Student: What is the target, and where does the antibody sit?

Tutor: It is the transcriptional regulatory protein ZraR from the Burkholderia cepacia complex, possibly a single domain. The site spans two helices, a strand and neighbouring loops. All structures and binding outcomes here are computed, not measured.

Student: The target sequence is: MRSLGGEAREFASGPAFLASDVVSRTGCLICDLQMPEMDGLEVLAEMEARSLHIPTLLVTAFVSARASERVRASTALCLLEKPIDAQELEGWLARALGYG

The starting antibody Fv, numbered sequentially along each chain, is: VH: QVQLVQSGAEVKKPGASVKVSCKASGYTFTHYFIVWVRQAPGQGLEWMGDLRPRNGAAFYSENFKGRVTMTRDTSTSTVYMELSSLRSEDTAVYYCARSDRIGQAFDHWGQGTLVTVSS VL: DIQMTQSPSSLSASVGDRVTITCQASQDISSSLSWYQQKPGKAPKLLIYYADRLEDGVPSRFSGSGSGQDYTLTISSLQPEDFATYYCLQSYGYLATFGQGTKLEIK

Co-folded model of the target and the binder:
């Protein structure tokens, strides 16, 4: 899980990110869909509950139909399968951060 | 009942600009992208770009970068596409569509706006 | 950009035939592919999303399959109303890309 804004920060879990002091200044979140205890969609749901509208790129080792439908119902910008093509990641980061 | 209603047909001369509107209703406007797709007579579909209504951020196909601008008015739930420096090959039907974020499936489409560029 | 190669560009078939149309992506798109039907003078209509999910209200004779770079739209028993042009769209990349289209004509 990686938070991007004025600086890059890494977090071992959703709860660690949500409790951190960088939440309010995060410009883009890169988050694994599948994580122990709190998955990427639960992080998105918690951010929405707090009225935090952080552009989020979800990533996964394996795309499934179930995961794709859950992500479609969420506010995530995309779901990318690892390993991620560098050009596609750079393009999605530009979209998330608002650099046309 | 999701609906996207576009402005009417336009006839333009080369070098002019055109601005097409797309008014959305029946859903939460800020939760979905609006995409623009065009189709020249007898040709396939061409993705032009999209706009995120929540913040107005737009991304354009390289084929249109520099000539296209997409904007929105959240108070009227309307998206605009403006294409400048028109050429005869810009004659096409222009569609707006609602895009799901993931999969970016275009599940609801406007009726299309014919833009004719002729001298 | 991710290129989509759709084939065939056109085909003719009879009512009742099984029809297949393919799209090949220039890279793995992780099933982030949708299929659209367009009849003359009308806007495209979503048929299939996530490679194999049938959109609500679409007849069950339409199905999608594939993964990775290779995807297929199948019409199991062609009907007269299926005369149309069909497009695939990839949406894995930050810039979406349509296939070139397949014109399906009924004999």
């Amino acid at each position: 899980m990686r938070s991007l804004g004025g600086e890059a920060r890494e977090f071992a879990s959703g709860p660690a990110f949500l409790a951190s002091d960088v939440v309010s200044r995060t410009g883009c979140l890169i988050c694994d869909l599948q994580m122990p205890e709190m998955d990427g969609l639960e992080v998105l749901a918690e951010m929405e509950a707090r009225s935090l509208h952080i552009p989020t790129l979800l990533v996964t080792a394996f795309v499934s139909a179930r995961a794709s439908e859950r992500v479609r119902a969420s506010t995530a910008l995309c779901l990318l399968e690892k390993p991620i093509d560098a050009q596609e990641l750079e393009g999605w980061l530009a979209r998330a951060l608002g650099y046309g | 009942q999701v609906q996207l209603v576009q402005s009417g047909a336009e006839v333009k001369k080369p070098g002019a600009s055109v601005k097409v509107s797309c008014k959305a209703s029946g859903y939460t406007f800020t939760h979905y992208f609006i995409v623009w797709v065009r189709q020249a007579p007898g040709q396939g579909l061409e993705w032009m770009g999209d706009l995120r209504p929540r913040n107005g951020a737009a991304f354009y196909s390289e084929n249109f970068k520099g000539r296209v601008t997409m904007t929105r008015d959240t108070s009227t739930s309307t998206v605009y596409m403006e294409l400048s420096s028109l050429r005869s090959e810009d004659t096409a039907v222009y569609y707006c569509a609602r895009s799901d974020r993931i999969g970016q499936a275009f599940d609801h489409w406007g009726q299309g706006t014919l833009v004719t560029v002729s001298s | 950009d991710i290129q989509m190669t759709q084939s065939p560009s056109s085909l003719s078939a009879s009512v009742g035939d099984r029809v297949t149309i393919t799209c090949q992506a220039s890279q793995d798109i992780s099933s982030s592919l949708s299929w659209y039907q367009q009849k003359p003078g009308k806007a495209p209509k979503l048929l299939i999303y996530y490679a194999d999910r049938l959109e609500d209200g679409v007849p069950s004779r339409f199905s999608g399959s594939g993964s990775g770079q290779d995807y297929t739209l199948t019409i199991s028993s062609l009907q007269p109303e299926d005369f149309a042009t069909y497009y695939c769209l990839q949406s894995y990349g930050y810039l979406a890309t349509f296939g070139q289209g397949t014109k399906l004509e009924i004999k």

Heavy-chain Phe33 touches target Leu77, Phe59 covers target Ala94, Arg95 and Tyr99, and Arg101 meets target Thr75 and Ala76. How does p.Phe33Leu/p.Phe59Ser/p.Arg101Leu change binding?

Tutor: It erodes predicted binding, so the start remains our reference, the best design so far. No reliable pose emerges. Lost aromatic packing may contribute, but the edits cannot be separated.

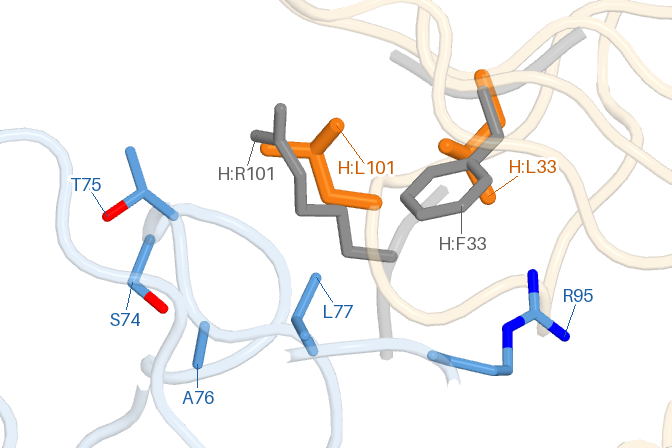
Heavy-chain p.Phe33Leu/p.Arg101Leu is overlaid on the reference pose, with old side chains gray, new ones orange and target residues, including Thr75, Leu77 and Arg95, blue. Throughout, dashed lines are the polar contacts of just the one model drawn; the text goes by what most predictions agree on, which may be fewer bonds.

Student: Heavy-chain Arg52 grazes target Leu77, heavy-chain Asp100 salt-bridges target Arg72, and light-chain Ser30 hydrogen-bonds target Glu81. Does heavy-chain p.Arg52Val/p.Asp100Ile with light-chain p.Ser30Val make a stronger partner?

Tutor: Yes, a stronger predicted partner, and the new reference. The pose shifts, with Val52, Ile100 and Val30 lying against target Arg95, Arg72 and Asp85, respectively. Nonpolar groups may suit the carbon stems of those charged residues, though no edit earns sole credit.

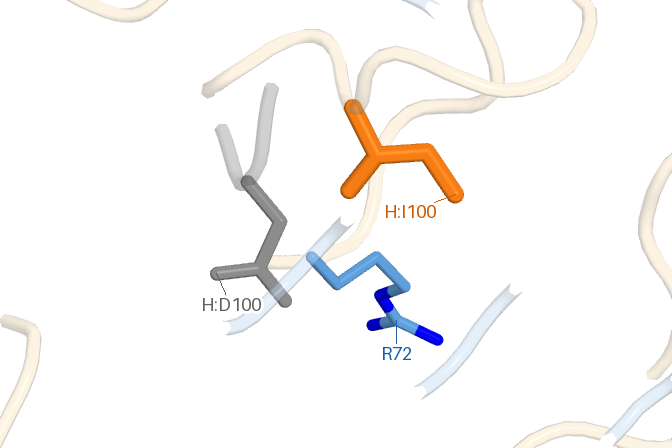
Heavy-chain p.Asp100Ile is shown beside target Arg72.

Student: Heavy-chain Val52 touches target Arg95, heavy-chain Arg101 bonds to the target backbone at Arg72, Ser74 and Ala76, and light-chain Arg53 does so at Val63. Is heavy-chain p.Val52Trp/p.Arg101Tyr with light-chain p.Arg53Tyr favourable?

Tutor: No, it is predicted to be unfavourable. Its placement is uncertain, but three added aromatic side chains could crowd the interface.

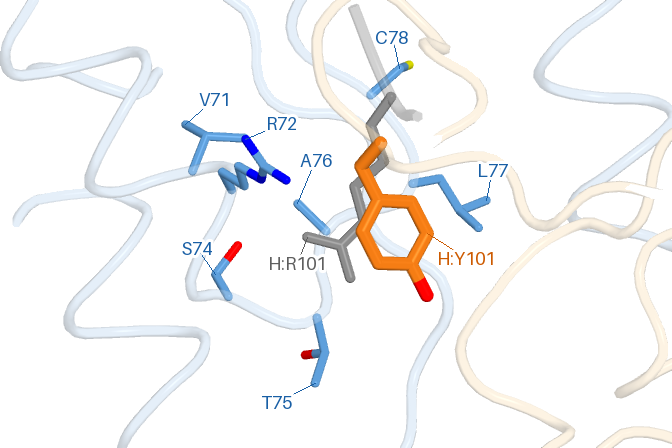
Heavy-chain p.Arg101Tyr appears with target Val71, Arg72 and Ser74 through Cys78.

Student: Heavy-chain Tyr32 grazes target Arg72, and Ile100 rests against it. Light-chain Tyr50 touches target Val63 and hydrogen-bonds Glu81. Any penalty from heavy-chain p.Tyr32Val/p.Ile100Phe with light-chain p.Tyr50Phe?

Tutor: Yes, a predicted penalty. Both phenylalanines retain the packing, while Val32 has no consistent contact. Losing the hydroxyl that bonded target Glu81 may be part of the cost.

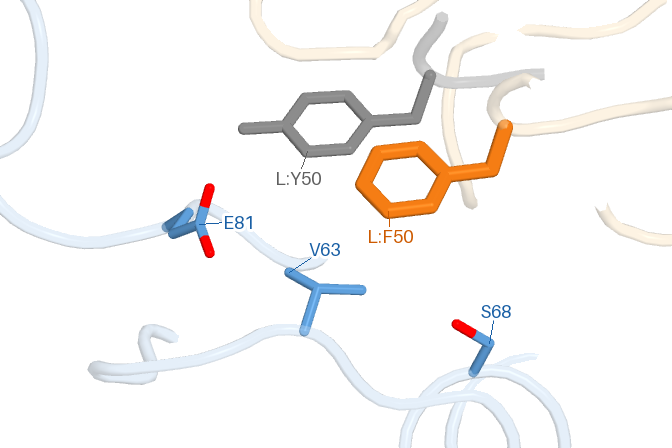
Light-chain p.Tyr50Phe is shown with target Val63, Ser68 and Glu81.

Student: At those same positions beside target Arg72, what does heavy-chain p.Tyr32Phe/p.Ile100Leu do to binding?

Tutor: It sharply erodes predicted binding. These are conservative edits, and there is no dependable pose to explain the drop.

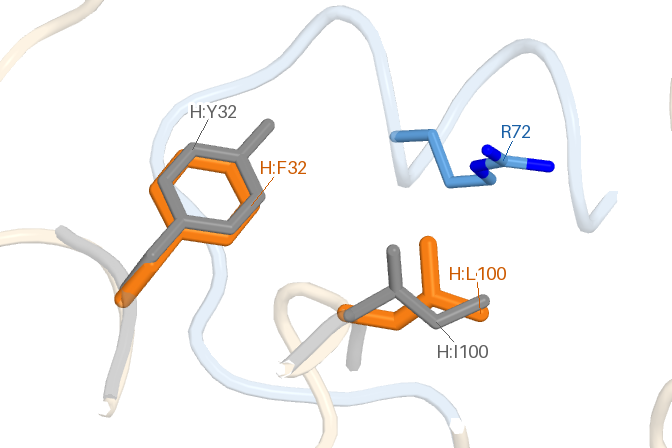
Heavy-chain p.Tyr32Phe/p.Ile100Leu is overlaid on the reference pose near target Arg72.

Student: Besides its backbone bonds, heavy-chain Arg101 lies against target Thr75, Ala76 and Leu77. Does p.Arg101Gln give a stronger partner?

Tutor: Yes, far stronger in the prediction, and it becomes the reference. Gln101 hydrogen-bonds the target backbone at Val71 and Ser74, nestles against Val71, Arg72, Leu77 and Cys78, and pairs backbone to backbone with Leu79. The shorter, neutral amide probably fits this loop more closely.

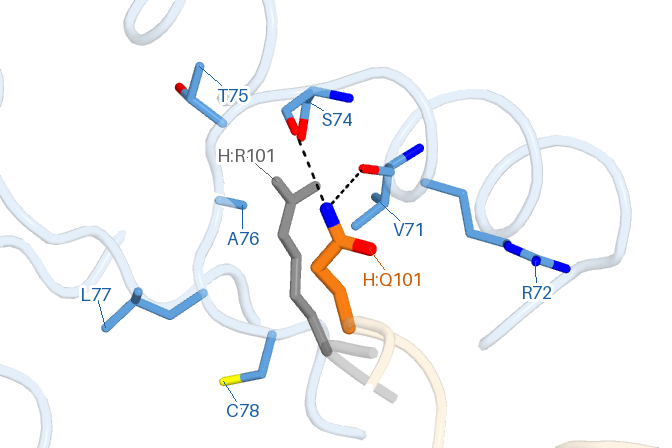
Heavy-chain p.Arg101Gln appears with target Val71, Arg72 and Ser74 through Cys78.

Student: With Gln101 in that loop, heavy-chain Phe33 touches target Trp92 and Arg95, and Ala58 skims target Gly100. Is heavy-chain p.Phe33Trp/p.Ala58Thr/p.Gln101Met favourable?

Tutor: No, it is computed as highly unfavourable, without a trustworthy pose. One possible cause is that methionine cannot reproduce the amide's hydrogen bonds.

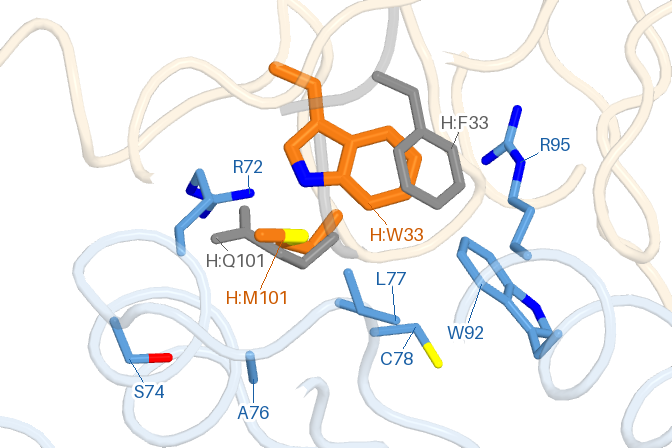
Heavy-chain p.Phe33Trp/p.Gln101Met is shown with target Ser74, Leu77, Trp92 and Arg95.

Student: Heavy-chain Phe59 covers target Ala94, Arg95, Tyr99 and Gly100, and light-chain Tyr50 still meets target Val63 and Glu81. Any penalty from heavy-chain p.Phe59Tyr with light-chain p.Tyr50His?

Tutor: Yes, a large predicted one. Tyr59 adds hydrogen bonds to the target backbone, but His50 lacks the bond to target Glu81, and light-chain Tyr94 loses its packing against target Arg95. Those losses may outweigh the gains.

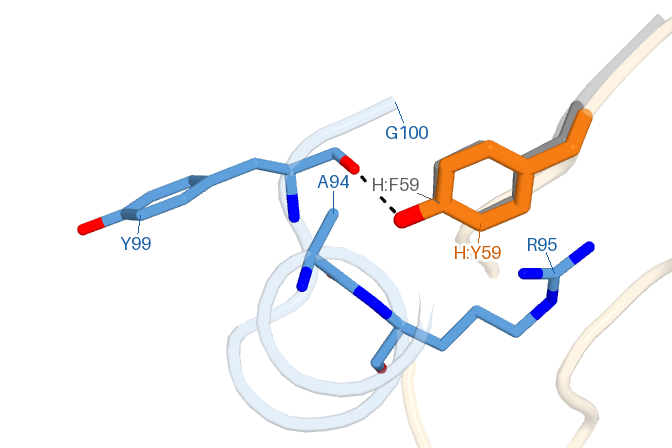
Heavy-chain p.Phe59Tyr appears with target Ala94, Arg95, Tyr99 and Gly100.

Student: Heavy-chain Ile100 leans on target Arg72. How does p.Ile100Thr alone change binding?

Tutor: It greatly weakens modelled binding. Thr100 holds no stable contact, and the pose shifts, bringing light-chain Asp28 near the likewise negative target Glu81. Threonine is branched too, but is probably too small and polar.

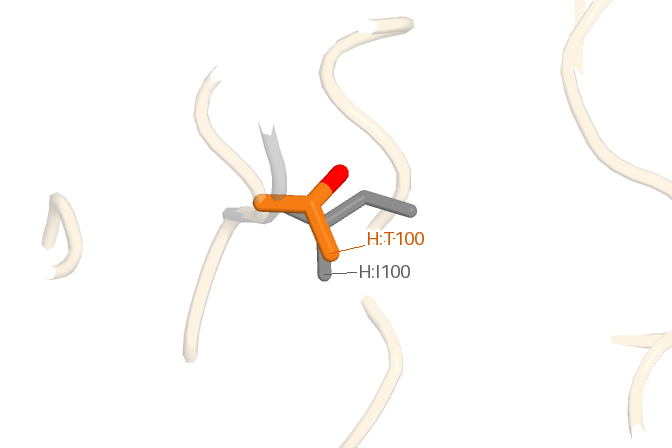
Heavy-chain p.Ile100Thr is shown with the reference overlaid on the variant's pose.

Student: Light-chain Gly93 only brushes target Glu88 and Trp92. Does p.Gly93Glu make a stronger partner?

Tutor: No, a far weaker one is predicted. Glu93 scarcely reaches target Gln87, and heavy-chain packing against target Tyr99 and Val71 is reduced. An acid near target Glu88 may be unwelcome, or the binder's loop may need glycine's flexibility.

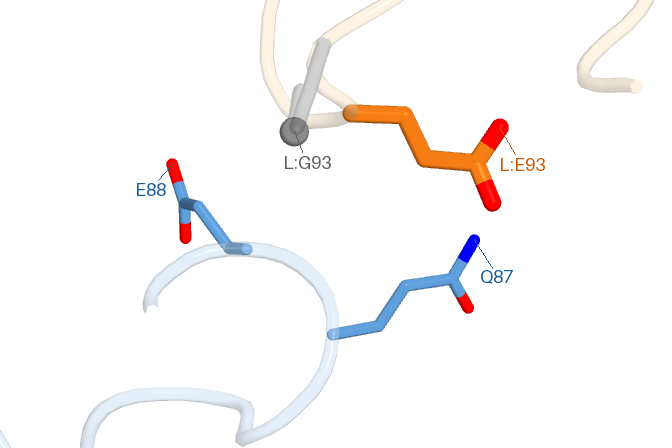
Light-chain p.Gly93Glu appears beside target Gln87 and Glu88.

Student: Heavy-chain Phe33 meets target Trp92 and Arg95, while light-chain Tyr94 meets target Gly91 and Arg95. Is heavy-chain p.Phe33Trp with light-chain p.Tyr94Gly favourable?

Tutor: No, the prediction is unfavourable. Trp33 keeps the same partners. Gly94 keeps a backbone hydrogen bond with target Arg95 but loses the side-chain packing, a plausible cost.

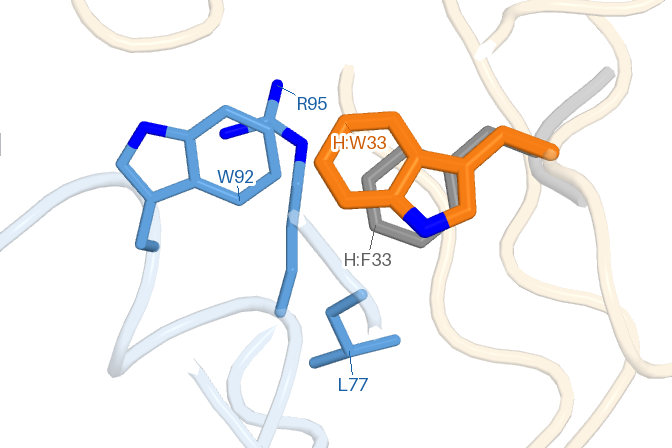
Heavy-chain p.Phe33Trp is shown with target Leu77, Trp92 and Arg95.

Student: Heavy-chain Gln104 rests against target Trp92. Any penalty from p.Gln104Met?

Tutor: Yes, a large computed penalty. The polar amide may matter, but no reliable pose shows why.

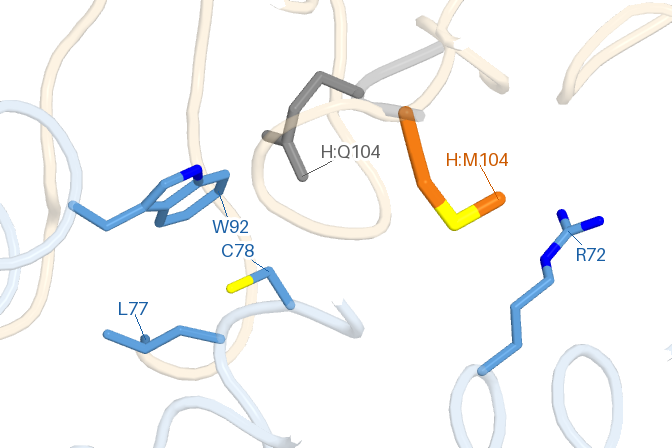
Heavy-chain p.Gln104Met is overlaid on the reference pose near target Arg72, Leu77, Cys78 and Trp92.

Student: Heavy-chain Arg54 touches target Pro55, Ala58 skims target Gly100, and Ile100 meets target Arg72. What does p.Arg54Lys/p.Ala58Val/p.Ile100Thr do to binding?

Tutor: It severely erodes predicted binding and leaves the pose unresolved. Thr100 was costly alone and could account for this, so the other edits cannot be judged.

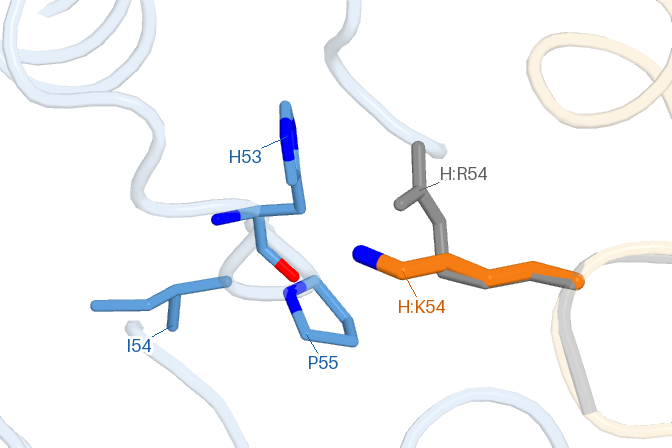
Heavy-chain p.Arg54Lys is overlaid on the reference pose near target His53, Ile54 and Pro55.

Student: Does heavy-chain p.Ile100Asp, replacing the isoleucine against target Arg72 with the starting residue, give a stronger partner?

Tutor: No, a much weaker predicted partner. Asp100 regains its salt bridge, but heavy-chain Asp107 and light-chain Glu55 lose theirs to the same arginine. The extra acid seems to compete for a charge that is already paired.

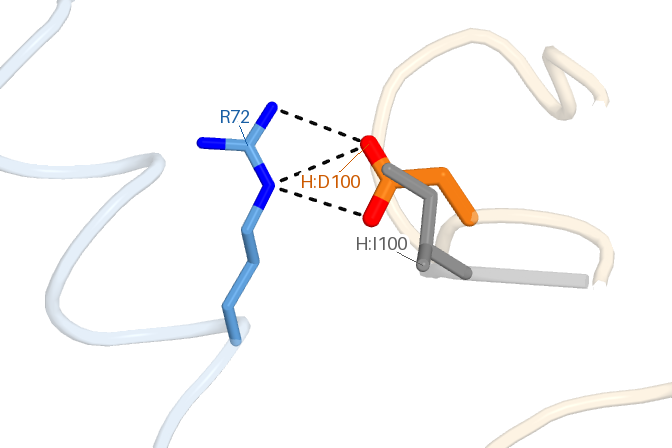
Heavy-chain p.Ile100Asp appears beside target Arg72.

Student: Light-chain Arg53 hydrogen-bonds target Ser68 and the backbone of Val63 and Ser64, while light-chain Tyr94 touches target Gly91 and Arg95. Is p.Arg53Leu/p.Tyr94Thr favourable?

Tutor: Yes, it is predicted to be favourable and becomes the reference. Leu53 rests on target Ala65, and light-chain Tyr49 now bonds target Ser68. Thr94 keeps the earlier contacts, adding packing against target Trp92 and another hydrogen bond to Arg95. A compact hydroxyl side chain may suit that helix, though either edit could drive the gain.

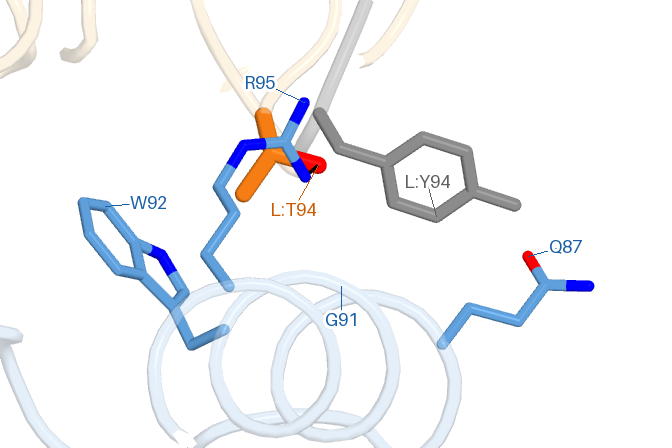
Light-chain p.Tyr94Thr is shown with target Gln87, Gly91, Trp92 and Arg95.

Student: Light-chain Tyr92 hydrogen-bonds target Asp85 and touches Glu88. Any penalty from p.Tyr92His?

Tutor: Essentially none is predicted, and no bonus either, so the reference stays. His92 still touches target Glu88, suggesting that the lost bond to Asp85 matters little.

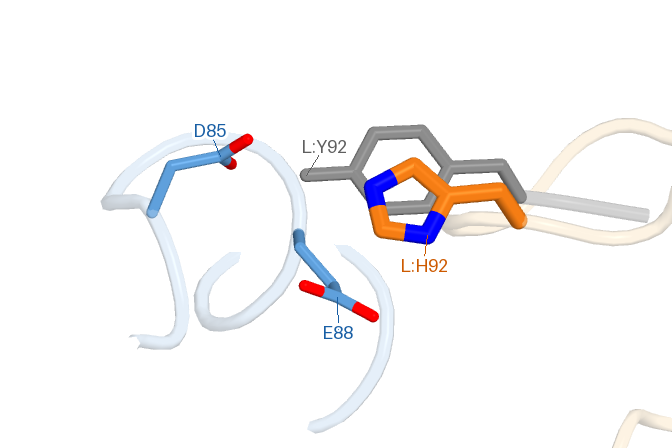
Light-chain p.Tyr92His appears with target Asp85 and Glu88.

Student: Which design is best overall?

Tutor: The one carrying heavy-chain p.Arg52Val/p.Asp100Ile/p.Arg101Gln and light-chain p.Ser30Val/p.Arg53Leu/p.Tyr94Thr, predicted to bind far better than the start. Its sequence is: VH: QVQLVQSGAEVKKPGASVKVSCKASGYTFTHYFIVWVRQAPGQGLEWMGDLVPRNGAAFYSENFKGRVTMTRDTSTSTVYMELSSLRSEDTAVYYCARSIQIGQAFDHWGQGTLVTVSS VL: DIQMTQSPSSLSASVGDRVTITCQASQDIVSSLSWYQQKPGKAPKLLIYYADLLEDGVPSRFSGSGSGQDYTLTISSLQPEDFATYYCLQSYGTLATFGQGTKLEIK

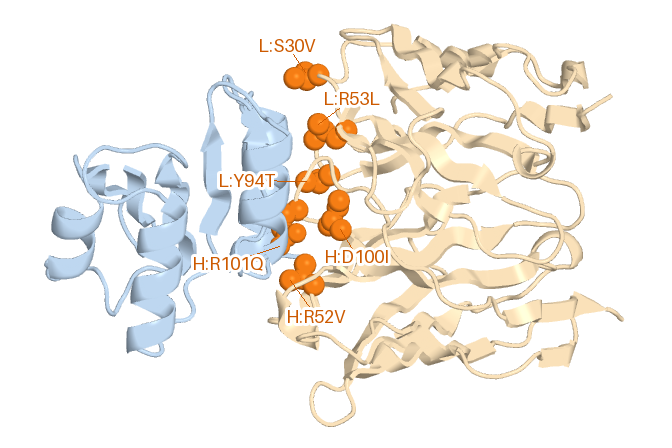
The whole final complex shows the target in pale blue, the binder in pale orange and side chains that differ from the start as orange spheres.

Student: What does this target want from a binder?

Tutor: The predictions most clearly favour heavy-chain Gln101, a neutral amide bonding to the target's backbone, and Ile100, a branched hydrophobic side chain against target Arg72. That arginine's charge is best left to heavy-chain Asp107 and light-chain Glu55. Single edits also support keeping heavy-chain Gln104 and light-chain Gly93.

With less certainty, because the edits came together, they favour surrounding target Arg95 with heavy-chain Phe33, Val52 and Phe59 and the small, polar light-chain Thr94, alongside the salt bridge from heavy-chain Asp50. They also favour light-chain Tyr50's hydroxyl at target Glu81 and a nonpolar light-chain Leu53 at target Ala65.

They argue against small polar or acidic residues at heavy-chain 100, methionine at heavy-chain 104 and glutamate at light-chain 93. A new salt bridge or hydrogen bond has to be weighed against the contacts lost with it.